# Mutating a nanobody against an XRE family regulator

The nanobody covered a surface of helices and connecting loops on an XRE family transcriptional regulator from the Terrabacteria group. There, nonpolar side chains and exposed backbone lay among arginines and glutamates.

Target sequence: MVGDVEVDGERLRRLRRERALSQQGLKRIAGVAQSTISELESGKRSAKLRTVRILAEALGVEPKELMKQTRARSSQASRRGTAAEG

Starting nanobody: QVQLQESGGGLVQPGGSLRLSCAASGRTSGIVLLSWFRQAPGKEREFVAVANWNSGRTFYADSVQGRFTVSRDDAKNTVYLQMNSLKPEDTAVYYCAILQRGESGEYKMYWGQGTQVTVSA

The two are predicted to dock like this:
């Protein structure tokens, strides 16, 4: 299972700051290492889906709000899929 | 749109206890976090404690860990801050704050009026 998710680091930082939380504060609420939070905010790494869910719960948002948007960018794999009749 | 009313502040001796209350009224849907902050004279406001509304998880600043406890009464939309083993350094105006998701999806932080806590011999 690939599991890794690209995080919108600028949105993560904004949501954290809107809640008057330092990175240390978010670490304590979410149980996620402060270095991980720093790296996610600066765009230096991806995160496991579980980590995204934990952060989203701590911030009171849906997990998709922490993910990078790929709205206009169609996946080339979905172009091949005939089962995506949705 | 949400309104906050704090109570329970006062004067207490070192080592004493106080319990602050923060009652939310008005529109109380969409509450995400309930927090306590404090501000001493001439200092910047600092984080004290937070409770996540949905999960019930709580978190405290290092300076109050083990002495302060947040609890809540979901039926009354009220958050409490139990402050034990108070020190002169805890003297400040204490503010409750609620993070609420608005109808348009934007988050706003609403603040109470503040309640004075004074710890002195």
């Amino acid at each position: 299972m690939v599991g890794d998710v690209e995080v919108d680091g600028e949105r993560l930082r904004r949501l954290r700051r809107e809640r008057a939380l330092s990175q240390q504060g978010l670490k304590r609420i979410a149980g996620v290492a402060q270095s991980t939070i720093s790296e996610l905010e600066s765009g230096k790494r991806s995160a496991k889906l579980r980590t995204v869910r934990i952060l989203a719960e701590a911030l009171g948002v849906e997990p998709k709000e922490l993910m990078k948007q790929t709205r206009a960018r169609s996946s080339q794999a979905s172009r091949r899929g005939t089962a995506a009749e949705g | 749109q949400v309104q906050l009313q704090e109570s329970g502040g006062g004067l207490v001796q070192p080592g004493g206890s106080l319990r602050l209350s923060c009652a939310a009224s008005g529109r109380t849907s969409g509450i995400v976090l309930l927090s306590w902050f404090r501000q001493a004279p001439g200092k910047e406001r600092e984080f004290v404690a937070v409770a996540n509304w949905n999960s019930g998880r709580t978190f405290y600043a290092d300076s109050v860990q083990g002495r302060f406890t947040v609890s809540r009464d979901d039926a009354k939309n009220t958050v409490y801050l139990q402050m034990n083993s108070l020190k002169p350094e805890d003297t400040a105006v204490y503010y409750c704050a609620i993070l609420q998701r608005g109808e348009s999806g934007e988050y706003k932080m609403y603040w109470g009026q503040g309640t004075q806590v004074t710890v002195s011999a």

The target's Ala20, Leu21 and Ile29 offered nonpolar surface, while its Arg19, Arg28 and Glu57 supplied charge. Numbering runs sequentially along each chain and follows no antibody scheme. All structures and binding changes were predicted by computer, and none was measured. Each mutant was built from, and compared with, the best design up to that point, called the working design.

## Leu33→Gln + Met109→Lys

Leu33 in CDR1 and Met109 in CDR3 both rested against the target's Arg19. Replacing them lowered computed binding, and the mutant had no reliable docked position. Lost nonpolar contact or repulsion between lysine and arginine could have been responsible, but the mutations were not tested separately.

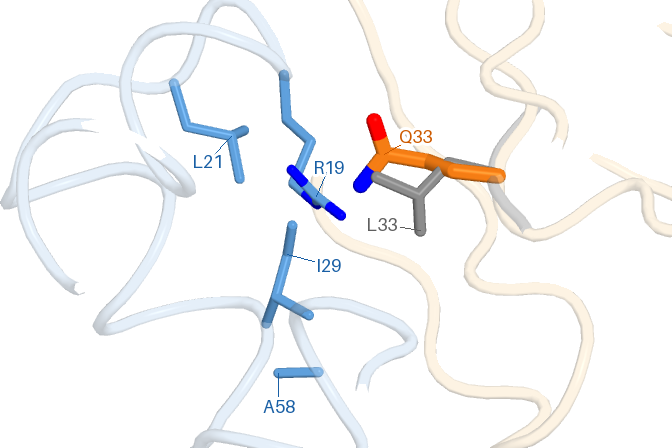
Leu33→Gln is overlaid on the earlier pose, with the old side chain gray, the new one orange, and target Arg19, Leu21, Ile29 and Ala58 blue. The close-ups each come from a single predicted structure, whose polar contacts are dashed; a bond that most other predictions lack is treated as absent in the text.

## Leu99→Glu

Leu99 in CDR3 also lay against the target's Arg19. Glutamate was computed to be unfavorable, and no convincing complex emerged. Although an acid can pair with arginine, the target's neighboring Glu18 may have opposed it.

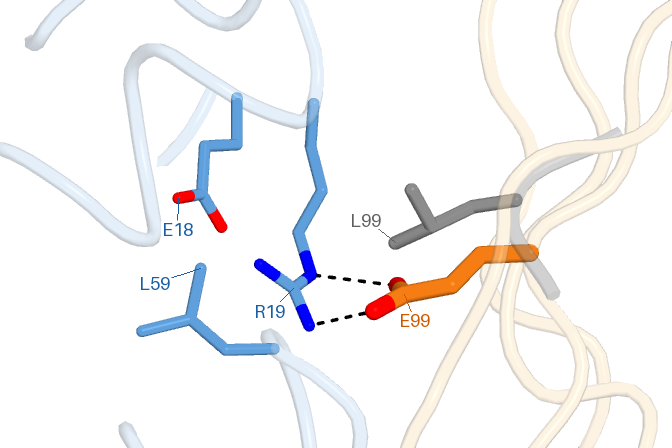
Leu99→Glu is shown with target Glu18, Arg19 and Leu59.

## Arg57→Tyr

Arg57 in CDR2 donated a hydrogen bond to the backbone of the target's Ile29. With tyrosine, computed binding went down and the nanobody's placement became uncertain. A rigid, neutral ring probably could not reproduce arginine's flexible reach and charge.

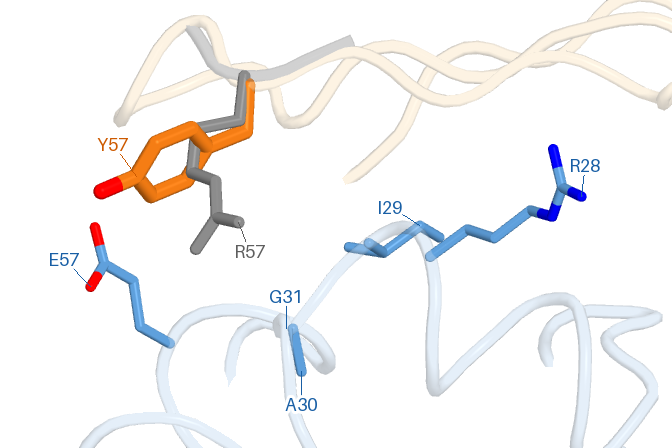
Arg57→Tyr is overlaid on the earlier pose near target Arg28, Ile29 and Glu57.

## Val50→Ala + Arg57→Trp + Leu99→Ile

Val50 in CDR2 touched the target's Ile29, whose backbone bonded to the nanobody's Arg57, while Leu99 met the target's Arg19. The combination was computed to be unfavorable and gave no dependable pose. Another aromatic replacement for Arg57 was a plausible cause, though either accompanying mutation could have contributed.

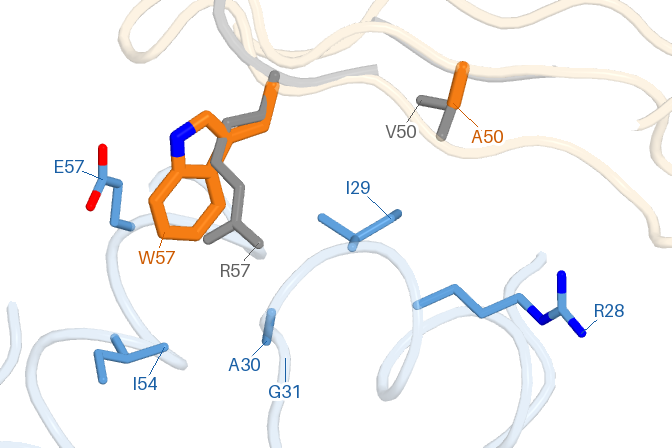
Arg57→Trp and Val50→Ala are overlaid on the earlier pose near target Ile29, Ile54 and Glu57.

## Leu33→Tyr

Leu33, beside the target's Arg19, was now changed alone. Computed binding fell, leaving no trustworthy contacts to inspect. Tyrosine may have been too bulky or too polar for the space that leucine occupied.

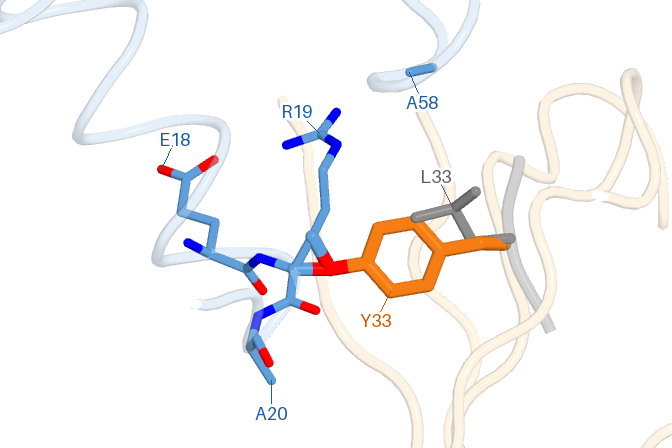
Leu33→Tyr appears with target Glu18, Arg19, Ala20 and Ala58.

## Asn52→Asp

Asn52 in CDR2 formed a hydrogen bond with the backbone of the target's Glu57. Aspartate was computed to be unfavorable, and the complex was poorly defined. Despite its similar shape, aspartate lacks the amide's hydrogen bond donor, and its charge may have repelled the glutamate.

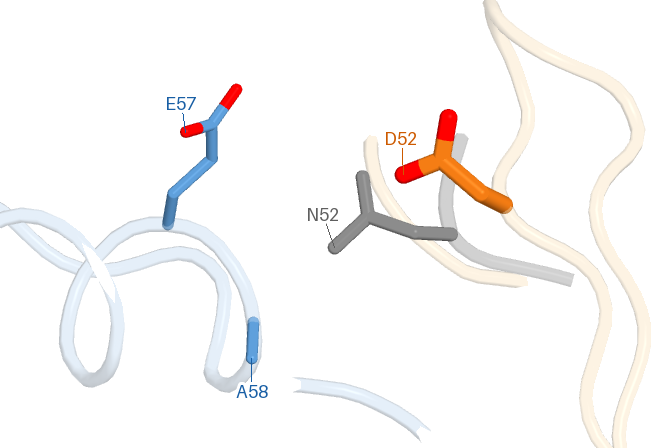
Asn52→Asp is shown beside target Glu57 and Ala58.

## Leu99→Asp

A short acidic side chain replaced Leu99 at its contact with the target's Arg19. Computed binding dropped, with no settled pose. Together with the glutamate result, this suggested that negative charge suited the position poorly at either length.

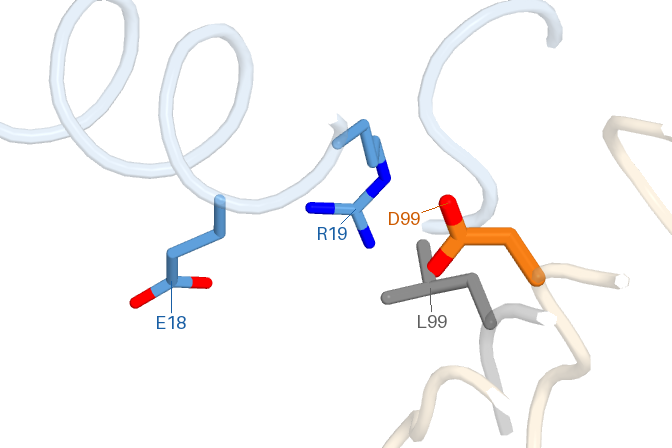
Leu99→Asp appears beside target Glu18 and Arg19.

## Tyr107→Trp

Tyr107 in CDR3 touched the target's Val61 and hydrogen-bonded to the backbone of its Gly60. Computed binding was essentially unchanged, so tyrosine stayed. Tryptophan lay against the target's Leu15, Glu18 and Arg19 instead, and other contacts shifted, including loss of the salt bridge from framework Asp62 to the target's Arg28. Gains and losses may have canceled.

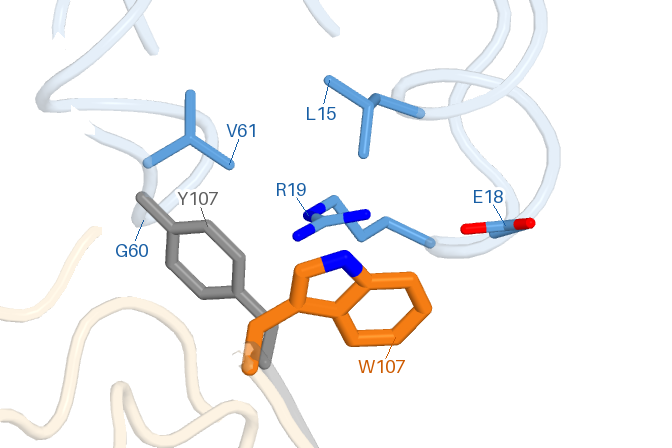
Tyr107→Trp is shown with the old nanobody overlaid on the new pose, near target Leu15, Glu18, Arg19, Gly60 and Val61.

## Asn52→Ile

Asn52, bonded to the backbone of the target's Glu57, was exchanged for a branched hydrocarbon. The mutation was computed to be unfavorable, and the nanobody could not be placed reliably. Neither isoleucine nor aspartate has a side-chain donor, which pointed to the lost hydrogen bond as a shared cause.

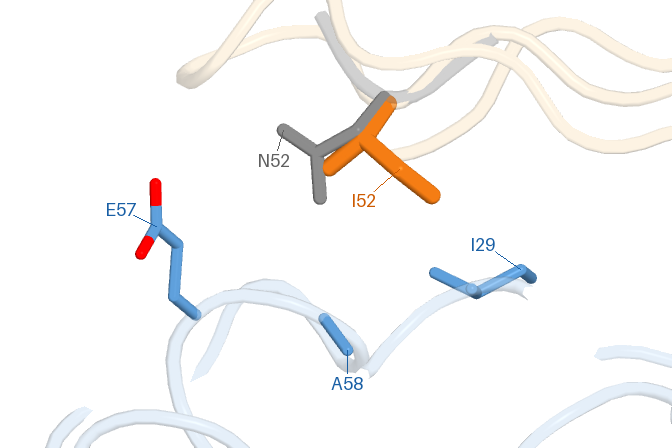
Asn52→Ile is overlaid on the earlier pose near target Ile29, Glu57 and Ala58.

## Val50→Met

Val50 sat against the target's Ile29. Methionine left computed binding about level, and the starting sequence remained the working design. Met50 reached the target's Ala58, while the nanobody's Ser55 gained a hydrogen bond to the target's Glu57. The site apparently had room for a longer nonpolar side chain.

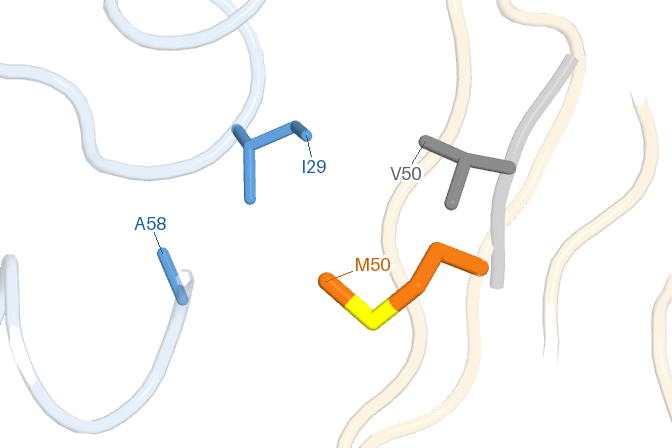
Val50→Met appears with target Ile29 and Ala58.

## Leu34→Met + Gly102→Ser + Glu103→Ser

Leu34 in CDR1 and Gly102 and Glu103 in CDR3 had no persistent contact with the target. Computed binding went up, and this mutant became the working design.

The new residues made no steady contact either. However, Leu33 now touched the target's Ala58, and in CDR2, Ser55 hydrogen-bonded to the target's Glu57 while Phe59 leaned against it. The loops may have settled differently, but no single mutation could be credited.

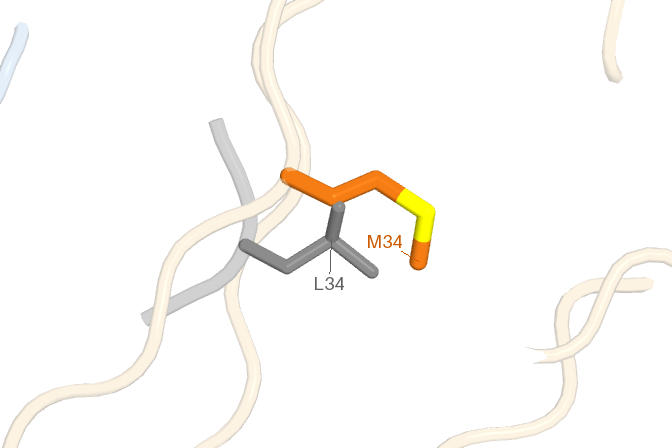
Leu34→Met is shown with no target residue close enough to draw.

## Tyr107→His

In the new working design, Tyr107 contacted the target's Leu15, Arg19 and Val61 and hydrogen-bonded to its Glu65. Histidine was computed to be unfavorable. It only grazed the target's Arg19 and Gly60, although the nanobody's Val32 gained contact with that glycine. The smaller, more polar ring probably covered this surface less well than tyrosine or tryptophan.

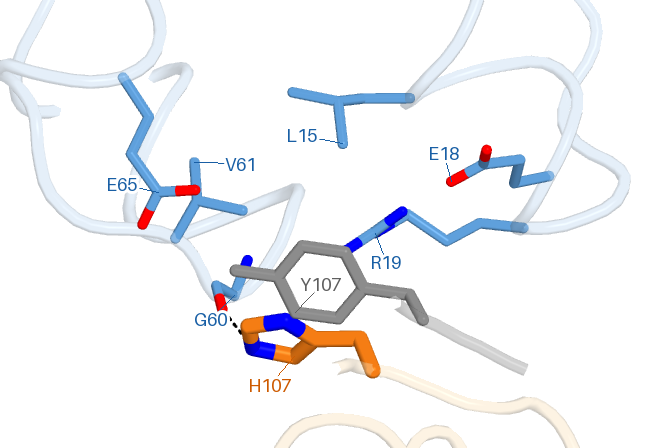
Tyr107→His appears among target Leu15, Arg19, Gly60, Val61 and Glu65.

## Leu33→Asp + Ser55→Phe + Phe59→Leu

Leu33 lay along the target's Ala58, Leu59 and Gly60. Ser55 bonded to the target's Glu57, and Phe59 covered the target's Ile29, Glu57 and Ala58. Computed binding fell sharply, and no credible pose remained. Charge at a nonpolar contact, a missing hydroxyl and a missing ring could each have contributed.

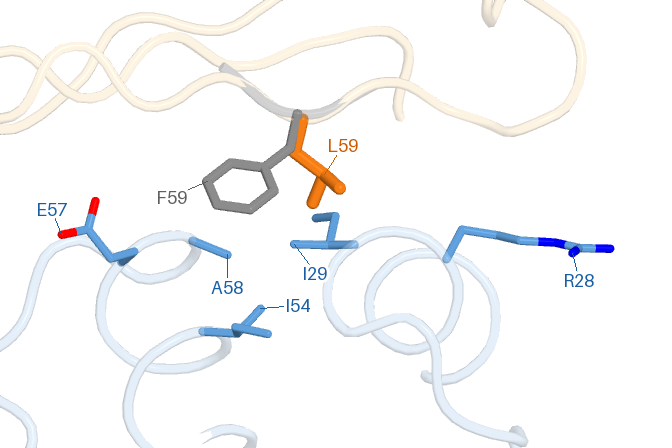
Phe59→Leu is overlaid on the earlier pose near target Ile29, Ile54, Glu57 and Ala58.

## Asn54→Arg

Asn54 in CDR2 had no regular partner on the target. Arginine was computed to be favorable and entered the working design. It formed a salt bridge with the target's Glu62, probably because its long, positive side chain could reach an acid that asparagine could not.

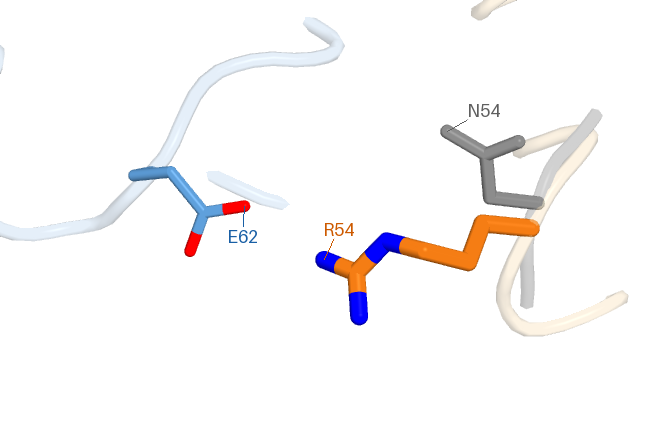
Asn54→Arg is shown with target Glu62.

## Leu33→Gln + Arg54→Asn + Ser102→Gly

Leu33 contacted the target's Ala58, Leu59 and Gly60, Arg54 paired with the target's Glu62, and Ser102 had no steady partner. The set was computed to be strongly unfavorable.

The salt bridge disappeared. Gln33 touched the target's Gly60 and bonded to the backbone of its Ala58, while Val32 and Asn52 gained contacts with the target's Gly60 and Glu57, respectively. Losing arginine probably explained part of the decline, and the new hydrogen bonds did not compensate.

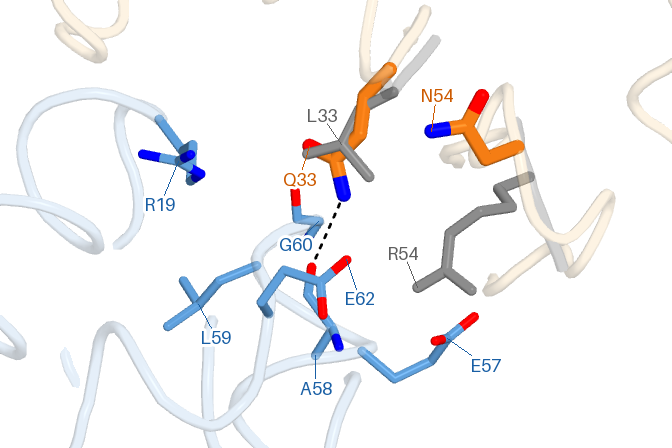
Leu33→Gln and Arg54→Asn appear with target Ala58, Leu59, Gly60 and Glu62.

## Phe59→Pro

Phe59 spanned the target's Ile29, Ile54, Glu57 and Ala58. Proline brought computed binding down. Of those target residues it reached only Ile29, and the nanobody's Leu33 lost contact with the target's Ala58. Reduced coverage was a likely cause, perhaps compounded by proline's constrained backbone.

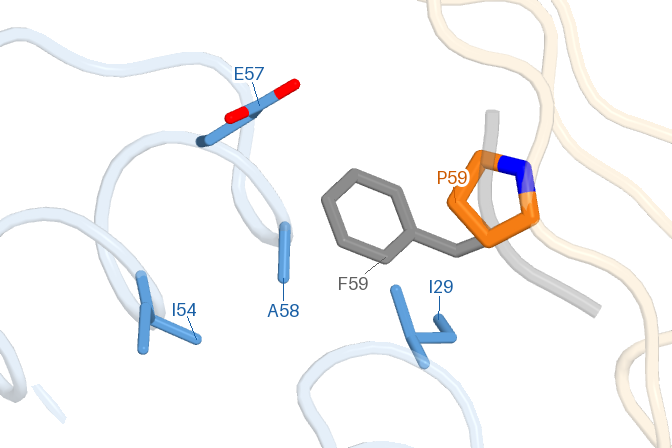
Phe59→Pro is shown against target Ile29, Ile54, Glu57 and Ala58.

## Thr58→Ile

Thr58 sat between two contacting residues of CDR2 but made no lasting target contact itself. Computed binding rose, and the mutation was kept. Isoleucine also lacked a steady partner, yet framework Phe47 gained contact with the target's Gly25, and Asn52 settled against the target's Glu57. The effect was presumably indirect, though the contacts did not establish how.

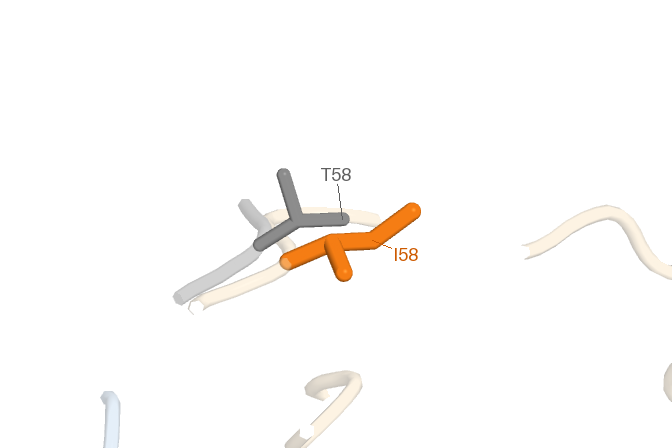
Thr58→Ile is shown with no target residue near enough to include.

## Leu99→Gly + Tyr107→Phe

Leu99 touched the target's Arg19, while Tyr107 lay against the target's Val61 and Glu65, hydrogen-bonding to the latter. The pair was computed to be favorable and joined the working design.

Gly99 made no steady contact, and Phe107 rested on the target's Glu18 and Arg19. Phe59 picked up the target's Ile54, Leu33 lost the target's Ala58, and the nanobody's Arg101 approached the like-charged Arg19 of the target. Glycine may have let CDR3 reposition its ring, but neither mutation was isolated. Leu99 was dispensable in this setting, consistent with charge having been the difficulty for the acidic replacements.

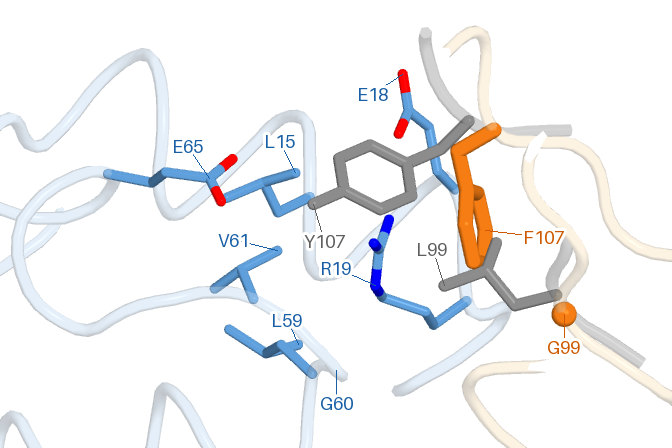
Tyr107→Phe and Leu99→Gly appear with target Glu18, Arg19, Val61 and Glu65.

## Leu34→Met + Asn54→Arg + Thr58→Ile + Leu99→Gly + Gly102→Ser + Glu103→Ser + Tyr107→Phe

These accumulated mutations gave the best design overall, with a confidently modeled interface and computed binding far above that of the start.

Final nanobody: QVQLQESGGGLVQPGGSLRLSCAASGRTSGIVLMSWFRQAPGKEREFVAVANWRSGRIFYADSVQGRFTVSRDDAKNTVYLQMNSLKPEDTAVYYCAIGQRSSSGEFKMYWGQGTQVTVSA

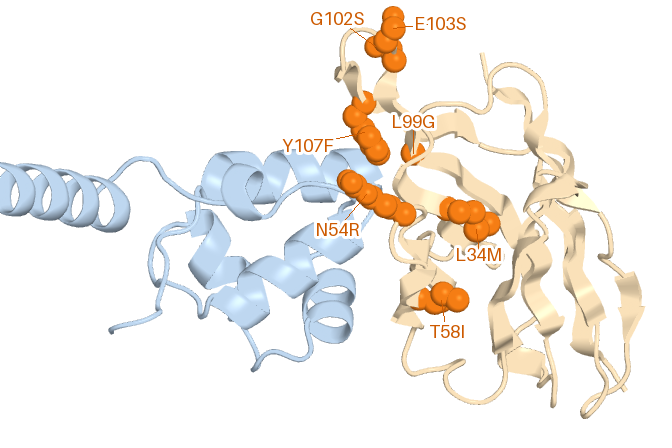
The final complex shows the target in pale blue and the nanobody in pale orange, with side chains that differ from the start as orange spheres.

The predictions favored a nonpolar center on the nanobody. Phe59 spread a broad ring over the target's Ile29, Ile54, Glu57 and Ala58, and Leu33 fitted an aliphatic chain against the target's Arg19, Leu59 and Gly60. Phe107 and Met109 also met that arginine. Framework Phe37, Phe47 and Trp111, which were never varied, covered the region around the target's Ala20 and Leu21.

Around this center, the predictions favored hydrogen bond donors and positive charges facing the target's acids. The nanobody's Asn52, Ser55 and Arg57 engaged the target's Glu57, while its Arg54 and Arg101 formed salt bridges with the target's Glu62 and Glu65, respectively. Positions without direct contact also mattered, as Ile58 showed.

The nanobody substitutions that the predictions disfavored were acids at 99, loss of the amide at 52, tyrosine at 33 or 57, proline at 59 and histidine at 107. Glutamine and aspartate at 33 also looked worth avoiding, although they were tested only alongside other mutations.